Q: The target is the chaperone NapD from Planctomycetia, or possibly one domain of it.

Target sequence: MIASVVATLEERVRPRQEIIHEISQMPDVEVGETVASGNRIPITIDSSSPNALEEITRRMQACEGVALVDIVFVHFENEPDESLAPATEGIN

Starting minibinder, 94 residues long: SFEEIVEDLFLYFKNFMKRVIKRAKETGKKEVKVTMNEGFQRRLLGVEGQEELEELLEEIAKRLAKMFNEKYPDLPYLEVEPGKLPATFVYKLN

In silico complex, binder last:
């Protein structure tokens, strides 16, 4: 699955570039184009599952200087012509 | 302002859609769907009523799709599914 995520930073706690660097080190995370002003970092996460996404966002939330992490847009790759196969192939 | 919120959302949206479209092409998908979560927009818009929020999110989705289609006229047309909750975009690859 792919998610658009926004990290909102606390004012005057930590240099923005240190936070961006720390987040960018996380696996499956890409920091998006940042604006010069404001306290938000746009992030794209390429996650194997909803549970993995929740783990990554929890780790981001735990970074010093990160006030909030929000999921804004979501794409589920396994949305499903074929994920209905269990319902159509068998009664389970 | 609402317009500033929409402009910020479009920045996030276009970067995200670029990645989604790339993945869809790599995996041979013919259609992708994207949903918009409500929590971030609720906080920014300051809206407490759920019906009002849902109407605003549908309006935001329509504006984001319009902006996307205007910016990238050579790409397939991005649609919003009417009346769907959560707000859902549909993009059909050719």
């Amino acid at each position: 699955m792919i998610a658009s995520v926004v990290a909102t930073l606390e004012e005057r706690v930590r240099p923005r570039q240190e936070i961006i660097h720390e987040i960018s080190q996380m696996p499956d995370v890409e920091v998006g184009e940042t604006v010069a002003s404001g306290n938000r970092i746009p992030i794209t996460i390429d996650s194997s599952s909803p549970n993995a996404l929740e783990e990554i966002t929890r780790r981001m939330q735990a970074c010093e200087g990160v006030a909030l992490v929000d999921i804004v847009f979501v794409h589920f790759e396994n949305e499903p012509d074929e994920s209905l196969a269990p319902a159509t192939e068998g009664i389970n | 302002s609402f317009e500033e919120i929409v402009e910020d959302l479009f920045l996030y949206f276009k970067n995200f859609m670029k990645r989604v479209i790339k993945r869809a092409k790599e995996t041979g998908k013919k259609e992708v769907k994207v949903t918009m979560n409500e929590g971030f927009q609720r906080r920014l818009l300051g809206v407490e009523g759920q019906e009002e929020l849902e109407e605003l999110l549908e309006e935001i989705a329509k504006r984001l799709a319009k902006m996307f289609n205007e910016k990238y006229p050579d790409l397939p047309y991005l649609e919003v599914e009417p009346g769907k909750l959560p707000a859902t975009f549909v993009y059909k690859l050719n």

Where does the binder sit?

A: Mostly on the target's strands. Binder helix 1 covers target I2, S4, V6 and F73, while binder strand 1 and the following loop make backbone hydrogen bonds to target V72, V74 and H75. All structures and outcomes here are computed, not measured, and real binding may differ.

Q: Each round mutates the incumbent, the best binder so far. True or false: with Y12A and V20I, predicted binding falls below that of the start.

A: True, it falls. In helix 1, alanine keeps the tyrosine's contact with target P42 and adds a backbone hydrogen bond to target S4, but loses target V6. Isoleucine, like valine, meets target I2 and H75. Either mutation could be responsible.

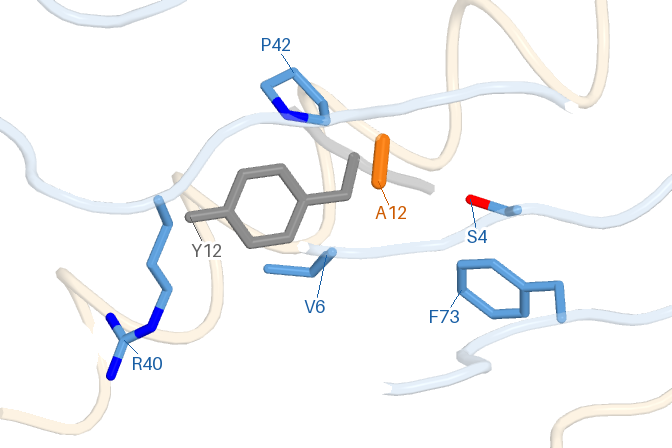
Y12A, with the old side chain gray, the new one orange, and target S4, V6, R40, P42 and F73 blue. These views use one predicted model apiece and draw its polar contacts as dashes; the text goes by what most predictions agree on, which may be fewer bonds.

Q: Do F16N, M36N and L44Y push predicted affinity up or down?

A: Far down. Binder F16, in helix 1, nestles among target I2, A3, S4, F73, V74 and H75; asparagine reaches only S4. Binder N36 still meets target F73, and binder Y44 gains a hydrogen bond to target R40. Emptying that largely nonpolar pocket probably outweighs the gain.

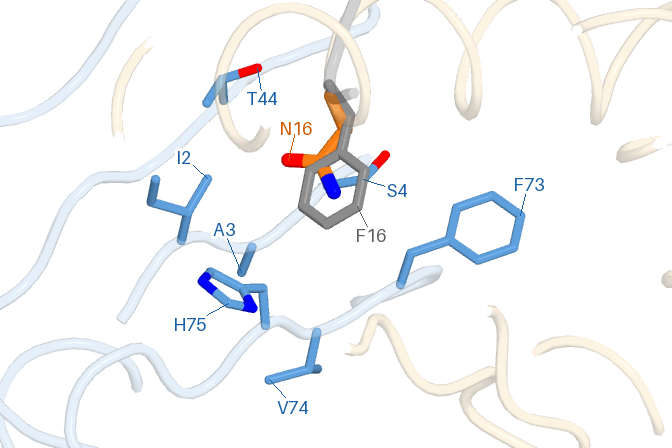
F16N among target I2, S4, F73 and H75.

Q: Your verdict on T27N and M36F: a help, a hindrance or neither?

A: A large predicted help, making this the incumbent. In strand 1, phenylalanine touches target V72 as well as the methionine's partner, F73. Binder N27, in helix 1, only grazes target E77. Broader hydrophobic coverage may contribute, but neither mutation is tested alone.

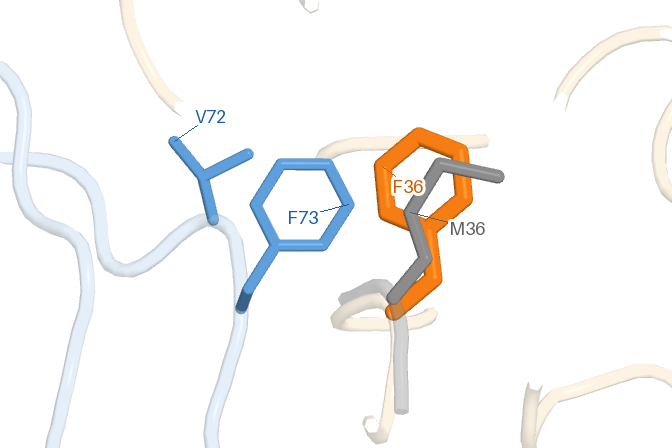
M36F beside target V72 and F73.

Q: After Y12M, F16Y and F40K, is the binder expected to attach better?

A: No, far less well. Binder positions 12 and 16 keep their packing but lose hydrogen bonds to target R40 and T44 respectively. In helix 2, lysine abandons the phenylalanine's place against target D70 and V72 for I71, and binder strand 1 loses contacts with target F73 and H75. A charge may suit the surface around target V72 poorly.

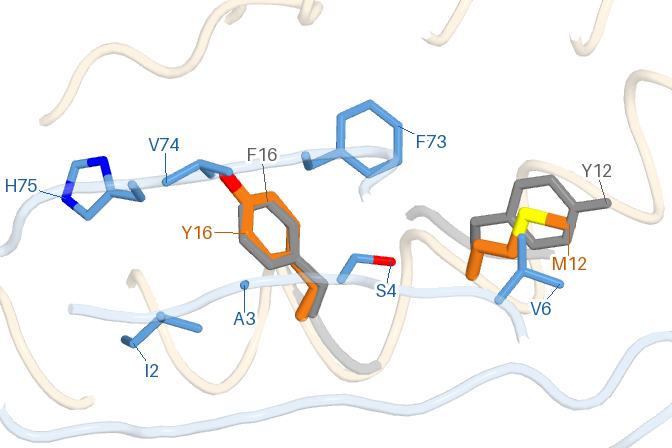
F16Y and Y12M with target I2, S4, V6 and F73.

Q: Do R23M, F36I and F40I make a better binder?

A: No, a worse one by prediction. In helix 1, neutral methionine forfeits the arginine's salt bridges to target D46 and E77. Binder I36 has no lasting contact, while binder I40 shifts to target I71, V72 and V74. Lost charge pairing and smaller side chains could both matter.

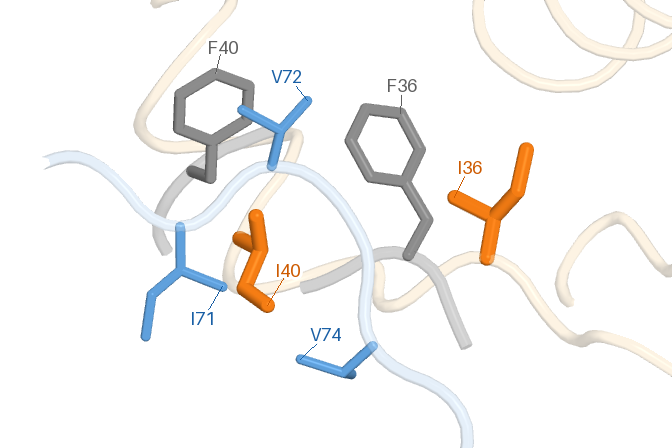
F40I and F36I near target I71, V72 and V74, with the old binder overlaid on the new pose.

Q: True or false: with Y12W, V34H and R43E, modelled binding no longer matches the incumbent's.

A: True, it is weaker. Tryptophan adds contact with target P42, and the histidine in strand 1 trades target F73 for a hydrogen bond to target H75. In helix 2, glutamate loses the arginine's salt bridge to target D70, whose like charge may repel it.

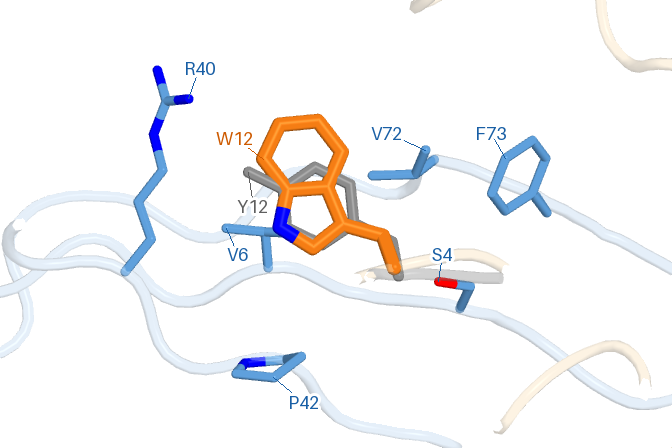
Y12W with target S4, V6, R40, P42 and V72.

Q: Which way do Y12D and N15I move affinity?

A: Sharply down, in the prediction. Aspartate makes new hydrogen bonds, including to target V5, I43 and T44, but leaves target V6 and V72. Isoleucine, also in helix 1, settles against target E30 and T44. The new bonds may not repay the cost of taking a charge out of water.

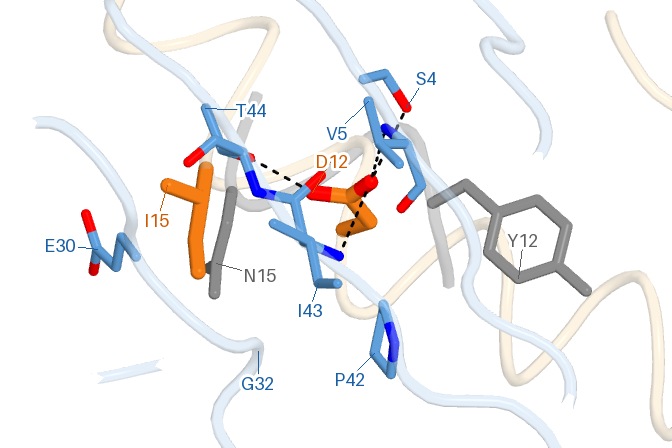
Y12D and N15I with target S4, E30, P42 and T44.

Q: Are L11E and R19K a help, a hindrance or neither?

A: Neither, as computed, so the incumbent stays. Both sit in helix 1, where position 11 only skims the target either way. Lysine keeps the arginine's salt bridge to target E30 and touches target D46 without bridging it. Retaining a positive charge may be enough.

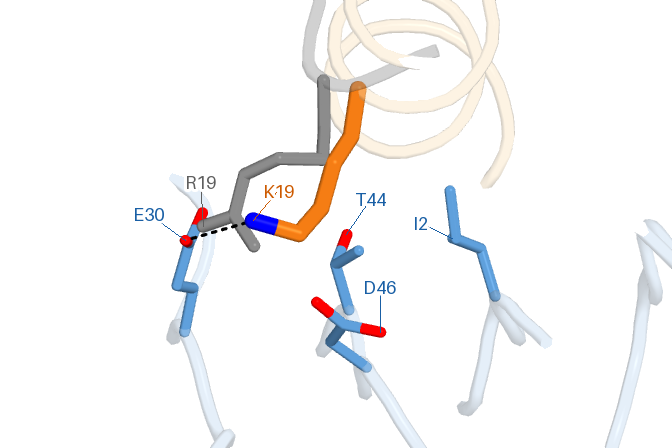
R19K with target I2, E30, T44 and D46.

Q: Does the binder attach better after N15I, N37A and F40Y?

A: No, predicted attachment is much weaker. Isoleucine meets target G32 and P42, the loop alanine keeps the backbone pairing with target V72, and tyrosine keeps target D70 and V72. Binder Y12 and F16 lose backbone hydrogen bonds, but the contacts hardly explain so large a drop.

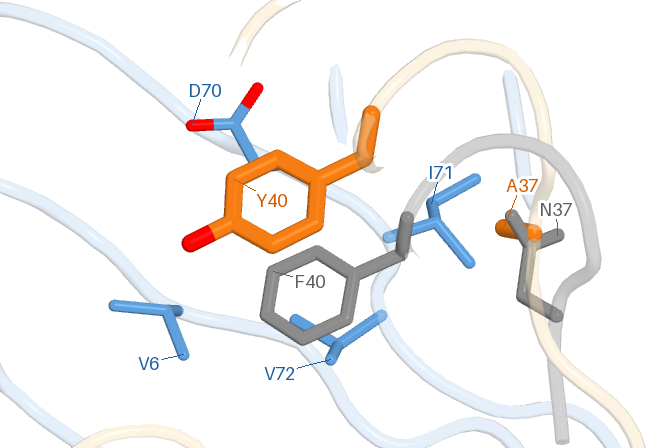
N37A and F40Y with target D70, I71 and V72.

Q: Is it a better binder with R19M, V32D and L85R?

A: No, it is predicted to be worse. Methionine gives up the salt bridges to target E30 and D46, plausibly a cost on this acidic patch. In strand 1, aspartate replaces the valine's packing against target H75 with a hydrogen bond. Binder loop position 85 stays out of the interface.

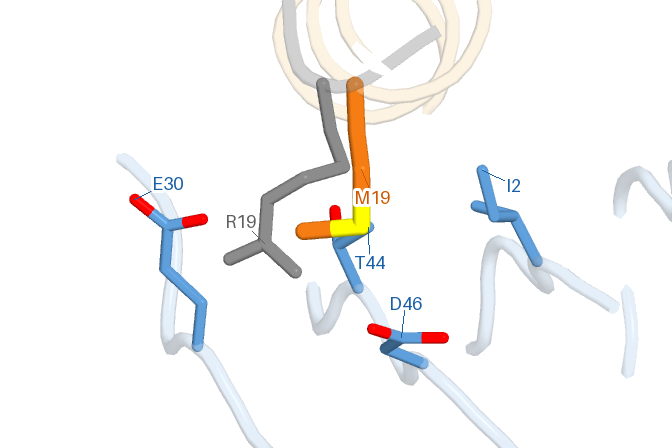
R19M with target I2, E30, T44 and D46.

Q: True or false: with E7P, Q41M and E70K, the binder falls short of the incumbent.

A: False; it is predicted to bind better and becomes the incumbent. In helix 2, methionine reaches target F73, where glutamine had no stable partner. Binder positions 7 and 70 make no lasting contact before or after. Extra nonpolar cover for the ring is a plausible cause, though not isolated.

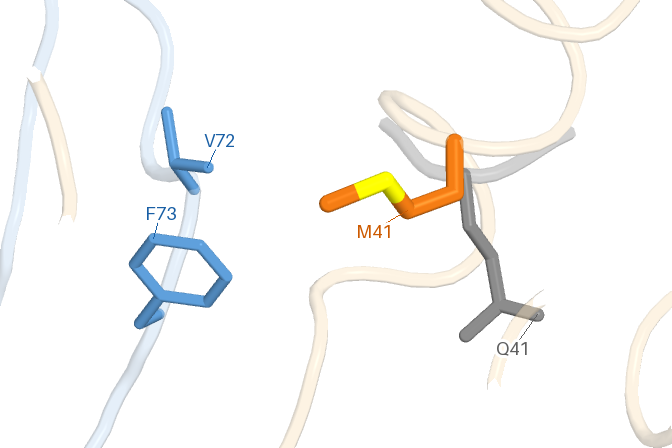
Q41M beside target V72 and F73.

Q: Do F40I and L64F send expected affinity up or down?

A: A long way down. Isoleucine keeps target D70 and V72 but loses V6. In helix 3, phenylalanine loses the leucine's contact with target F73. Both replacements are hydrophobic, which suggests that shape matters too.

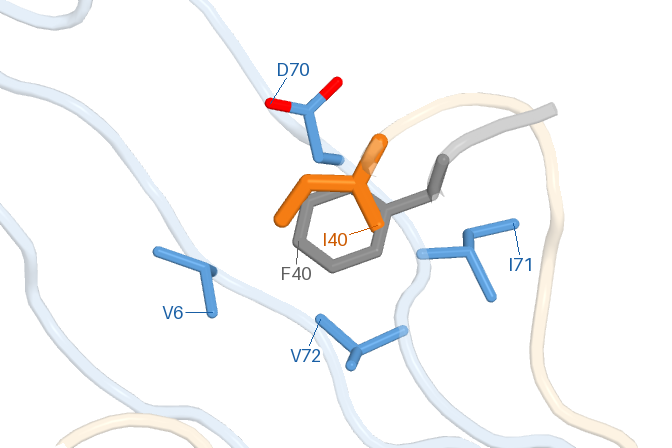
F40I with target V6, D70, I71 and V72.

Q: What is the verdict on V20N and K29Y?

A: A major predicted hindrance. Asparagine stays against target I2 and H75, adding a hydrogen bond to the latter, and the loop tyrosine merely brushes target E77 and N78. Binder R23 loses its salt bridge to target E77. A polar amide may be ill suited beside the target's nonpolar I2.

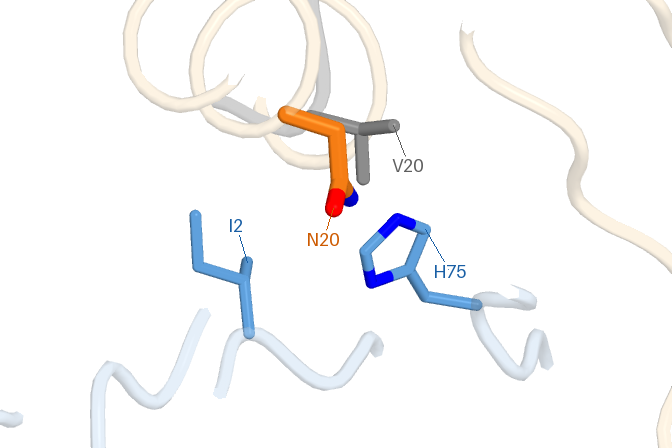
V20N beside target I2 and H75.

Q: After F36M, M41L and L85E, does it attach better?

A: No, modelled binding is about as before, and the incumbent stays. Methionine at binder position 36 keeps target F73, leucine at 41 loses it, and 85 remains uninvolved. That cautions against crediting the earlier gains to binder F36 or M41 alone.

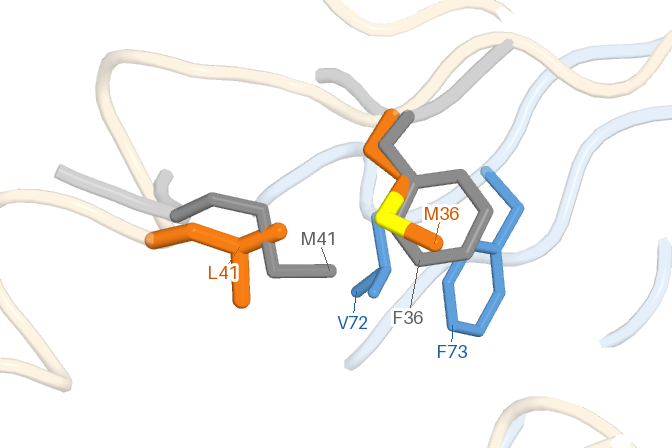
F36M and M41L beside target V72 and F73.

Q: Do K14E and K29R improve the binder?

A: No, predicted binding is much the same. Helix 1 loses the lysine's salt bridge to target E33, and the loop arginine only grazes target E77 and N78. Binder D8 gains hydrogen bonds to target S37, so the bridge may be either minor or compensated.

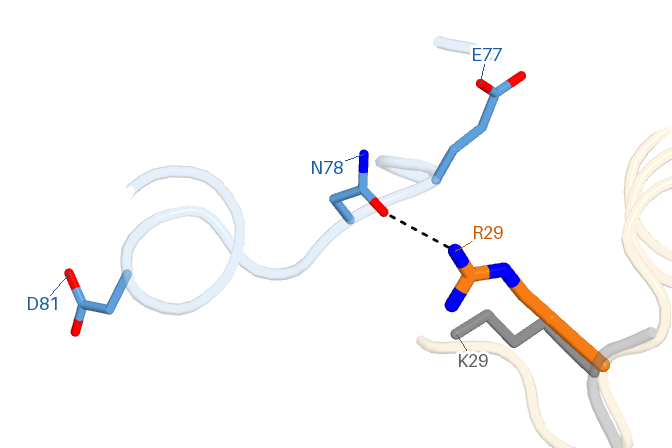
K29R near target E77, N78 and D81.

Q: True or false: K14Q, L44V and V90I leave it binding less well than the incumbent.

A: False; it is expected to bind about as well. The bridge to target E33 disappears again, suggesting that it is dispensable. Binder positions 44, in helix 2, and 90, in strand 3, have no persistent target contact in either form.

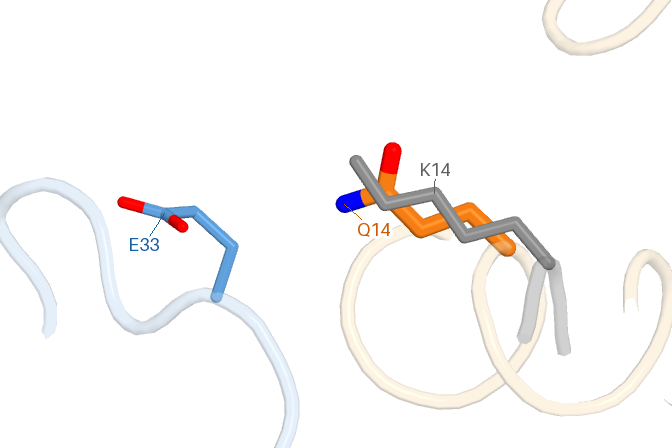
K14Q near target E33.

Q: With K14A and K29R, is affinity up or down?

A: Neither, it seems from the prediction, so the incumbent holds. Alanine also gives up target E33, while arginine now hydrogen-bonds to the backbone of target E77. Binder position 14 appears to tolerate quite varied chemistry.

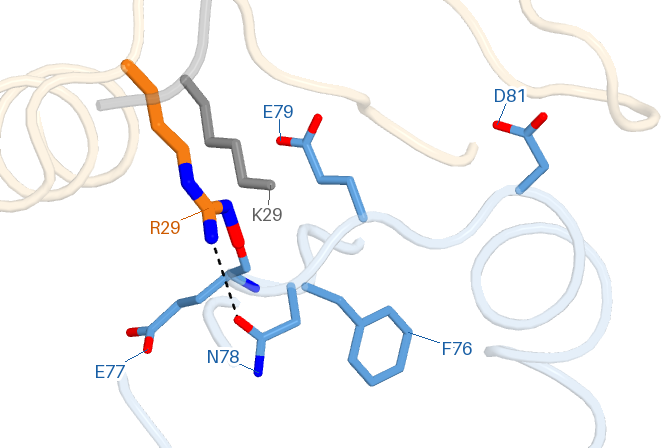
K29R near target F76, E77, N78 and E79.

Q: Do F16Y, V20I and T35S help, hinder or do neither?

A: They greatly hinder predicted binding. Tyrosine gains hydrogen bonds to target H75 but loses target V74 and T44. Isoleucine keeps the valine's partners, and serine preserves strand 1's backbone pairing with target V74. Binder R23 loses its bridge to target E77. Extra bulk at binder positions 16 and 20 may unsettle helix 1.

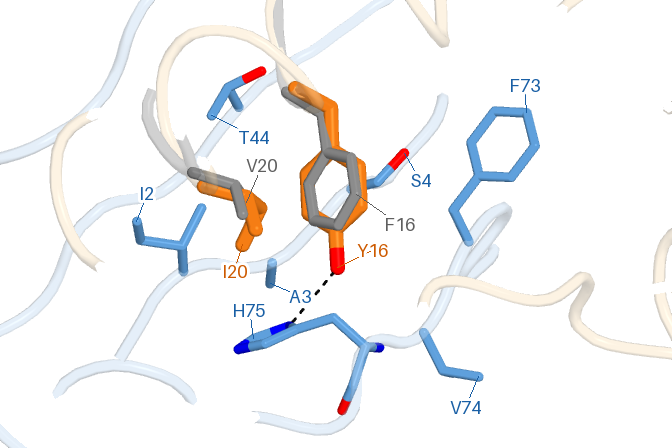
F16Y and V20I with target I2, T44, V74 and H75.

Q: Is attachment better after M41I, L64W and V90R?

A: No, it is computed to be far poorer. Isoleucine loses the methionine's contact with target F73, tryptophan keeps the leucine's, and arginine stays off the interface. Losing that contact was tolerated with M41L, so crowding by tryptophan or a disturbed binder fold is possible; the contacts don't settle it.

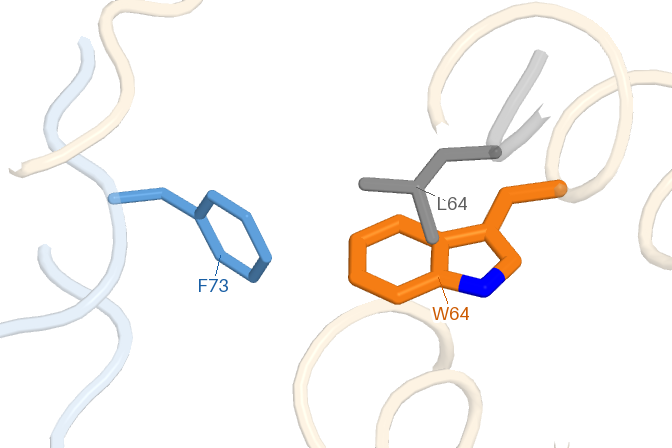
L64W beside target F73.

Q: Which design is best overall?

A: The incumbent carrying T27N and M36F, followed by E7P, Q41M and E70K. It is predicted to bind far better than the start, with a confidently modelled interface.

Its sequence: SFEEIVPDLFLYFKNFMKRVIKRAKENGKKEVKVTFNEGFMRRLLGVEGQEELEELLEEIAKRLAKMFNKKYPDLPYLEVEPGKLPATFVYKLN

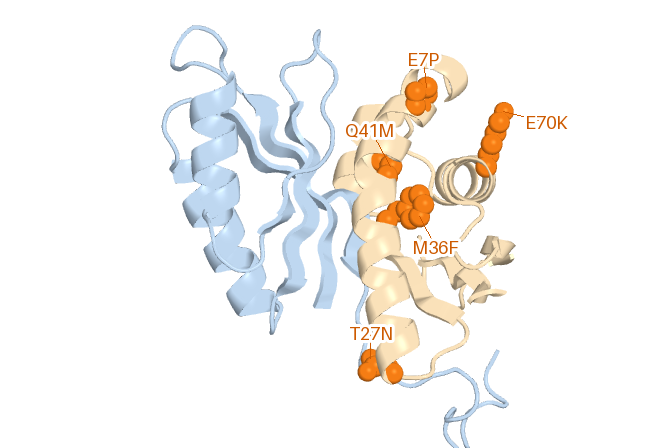
The whole final complex, with the target pale blue, the binder pale orange and side chains that differ from the start as orange spheres.

Q: What does this target want from a binder?

A: The predictions favor closely fitted hydrophobic cover for its strands: binder F16 in the pocket between target I2 and F73, aromatic Y12 and F40 over target V6 and V72, and small, nonpolar V20 against target I2 and H75. Binder F13, V34, F36, M41 and L64 surround target F73, with methionine at 36 and leucine at 41 tolerated together.

They also favor backbone hydrogen bonds from binder K33, T35 and N37 to the target's strand, and positive charges facing its acids: arginine or lysine at binder 19 for target E30, binder R23 for target D46 and E77, and binder R43 for target D70. Binder position 14 can vary.

The changes to avoid, by these predictions, are removing the charges at binder 19, 23 or 43, replacing Y12, F16, V20 or F40 even with similar residues, and putting an aromatic ring at 64. Each came with other mutations, so the individual costs remain inferred.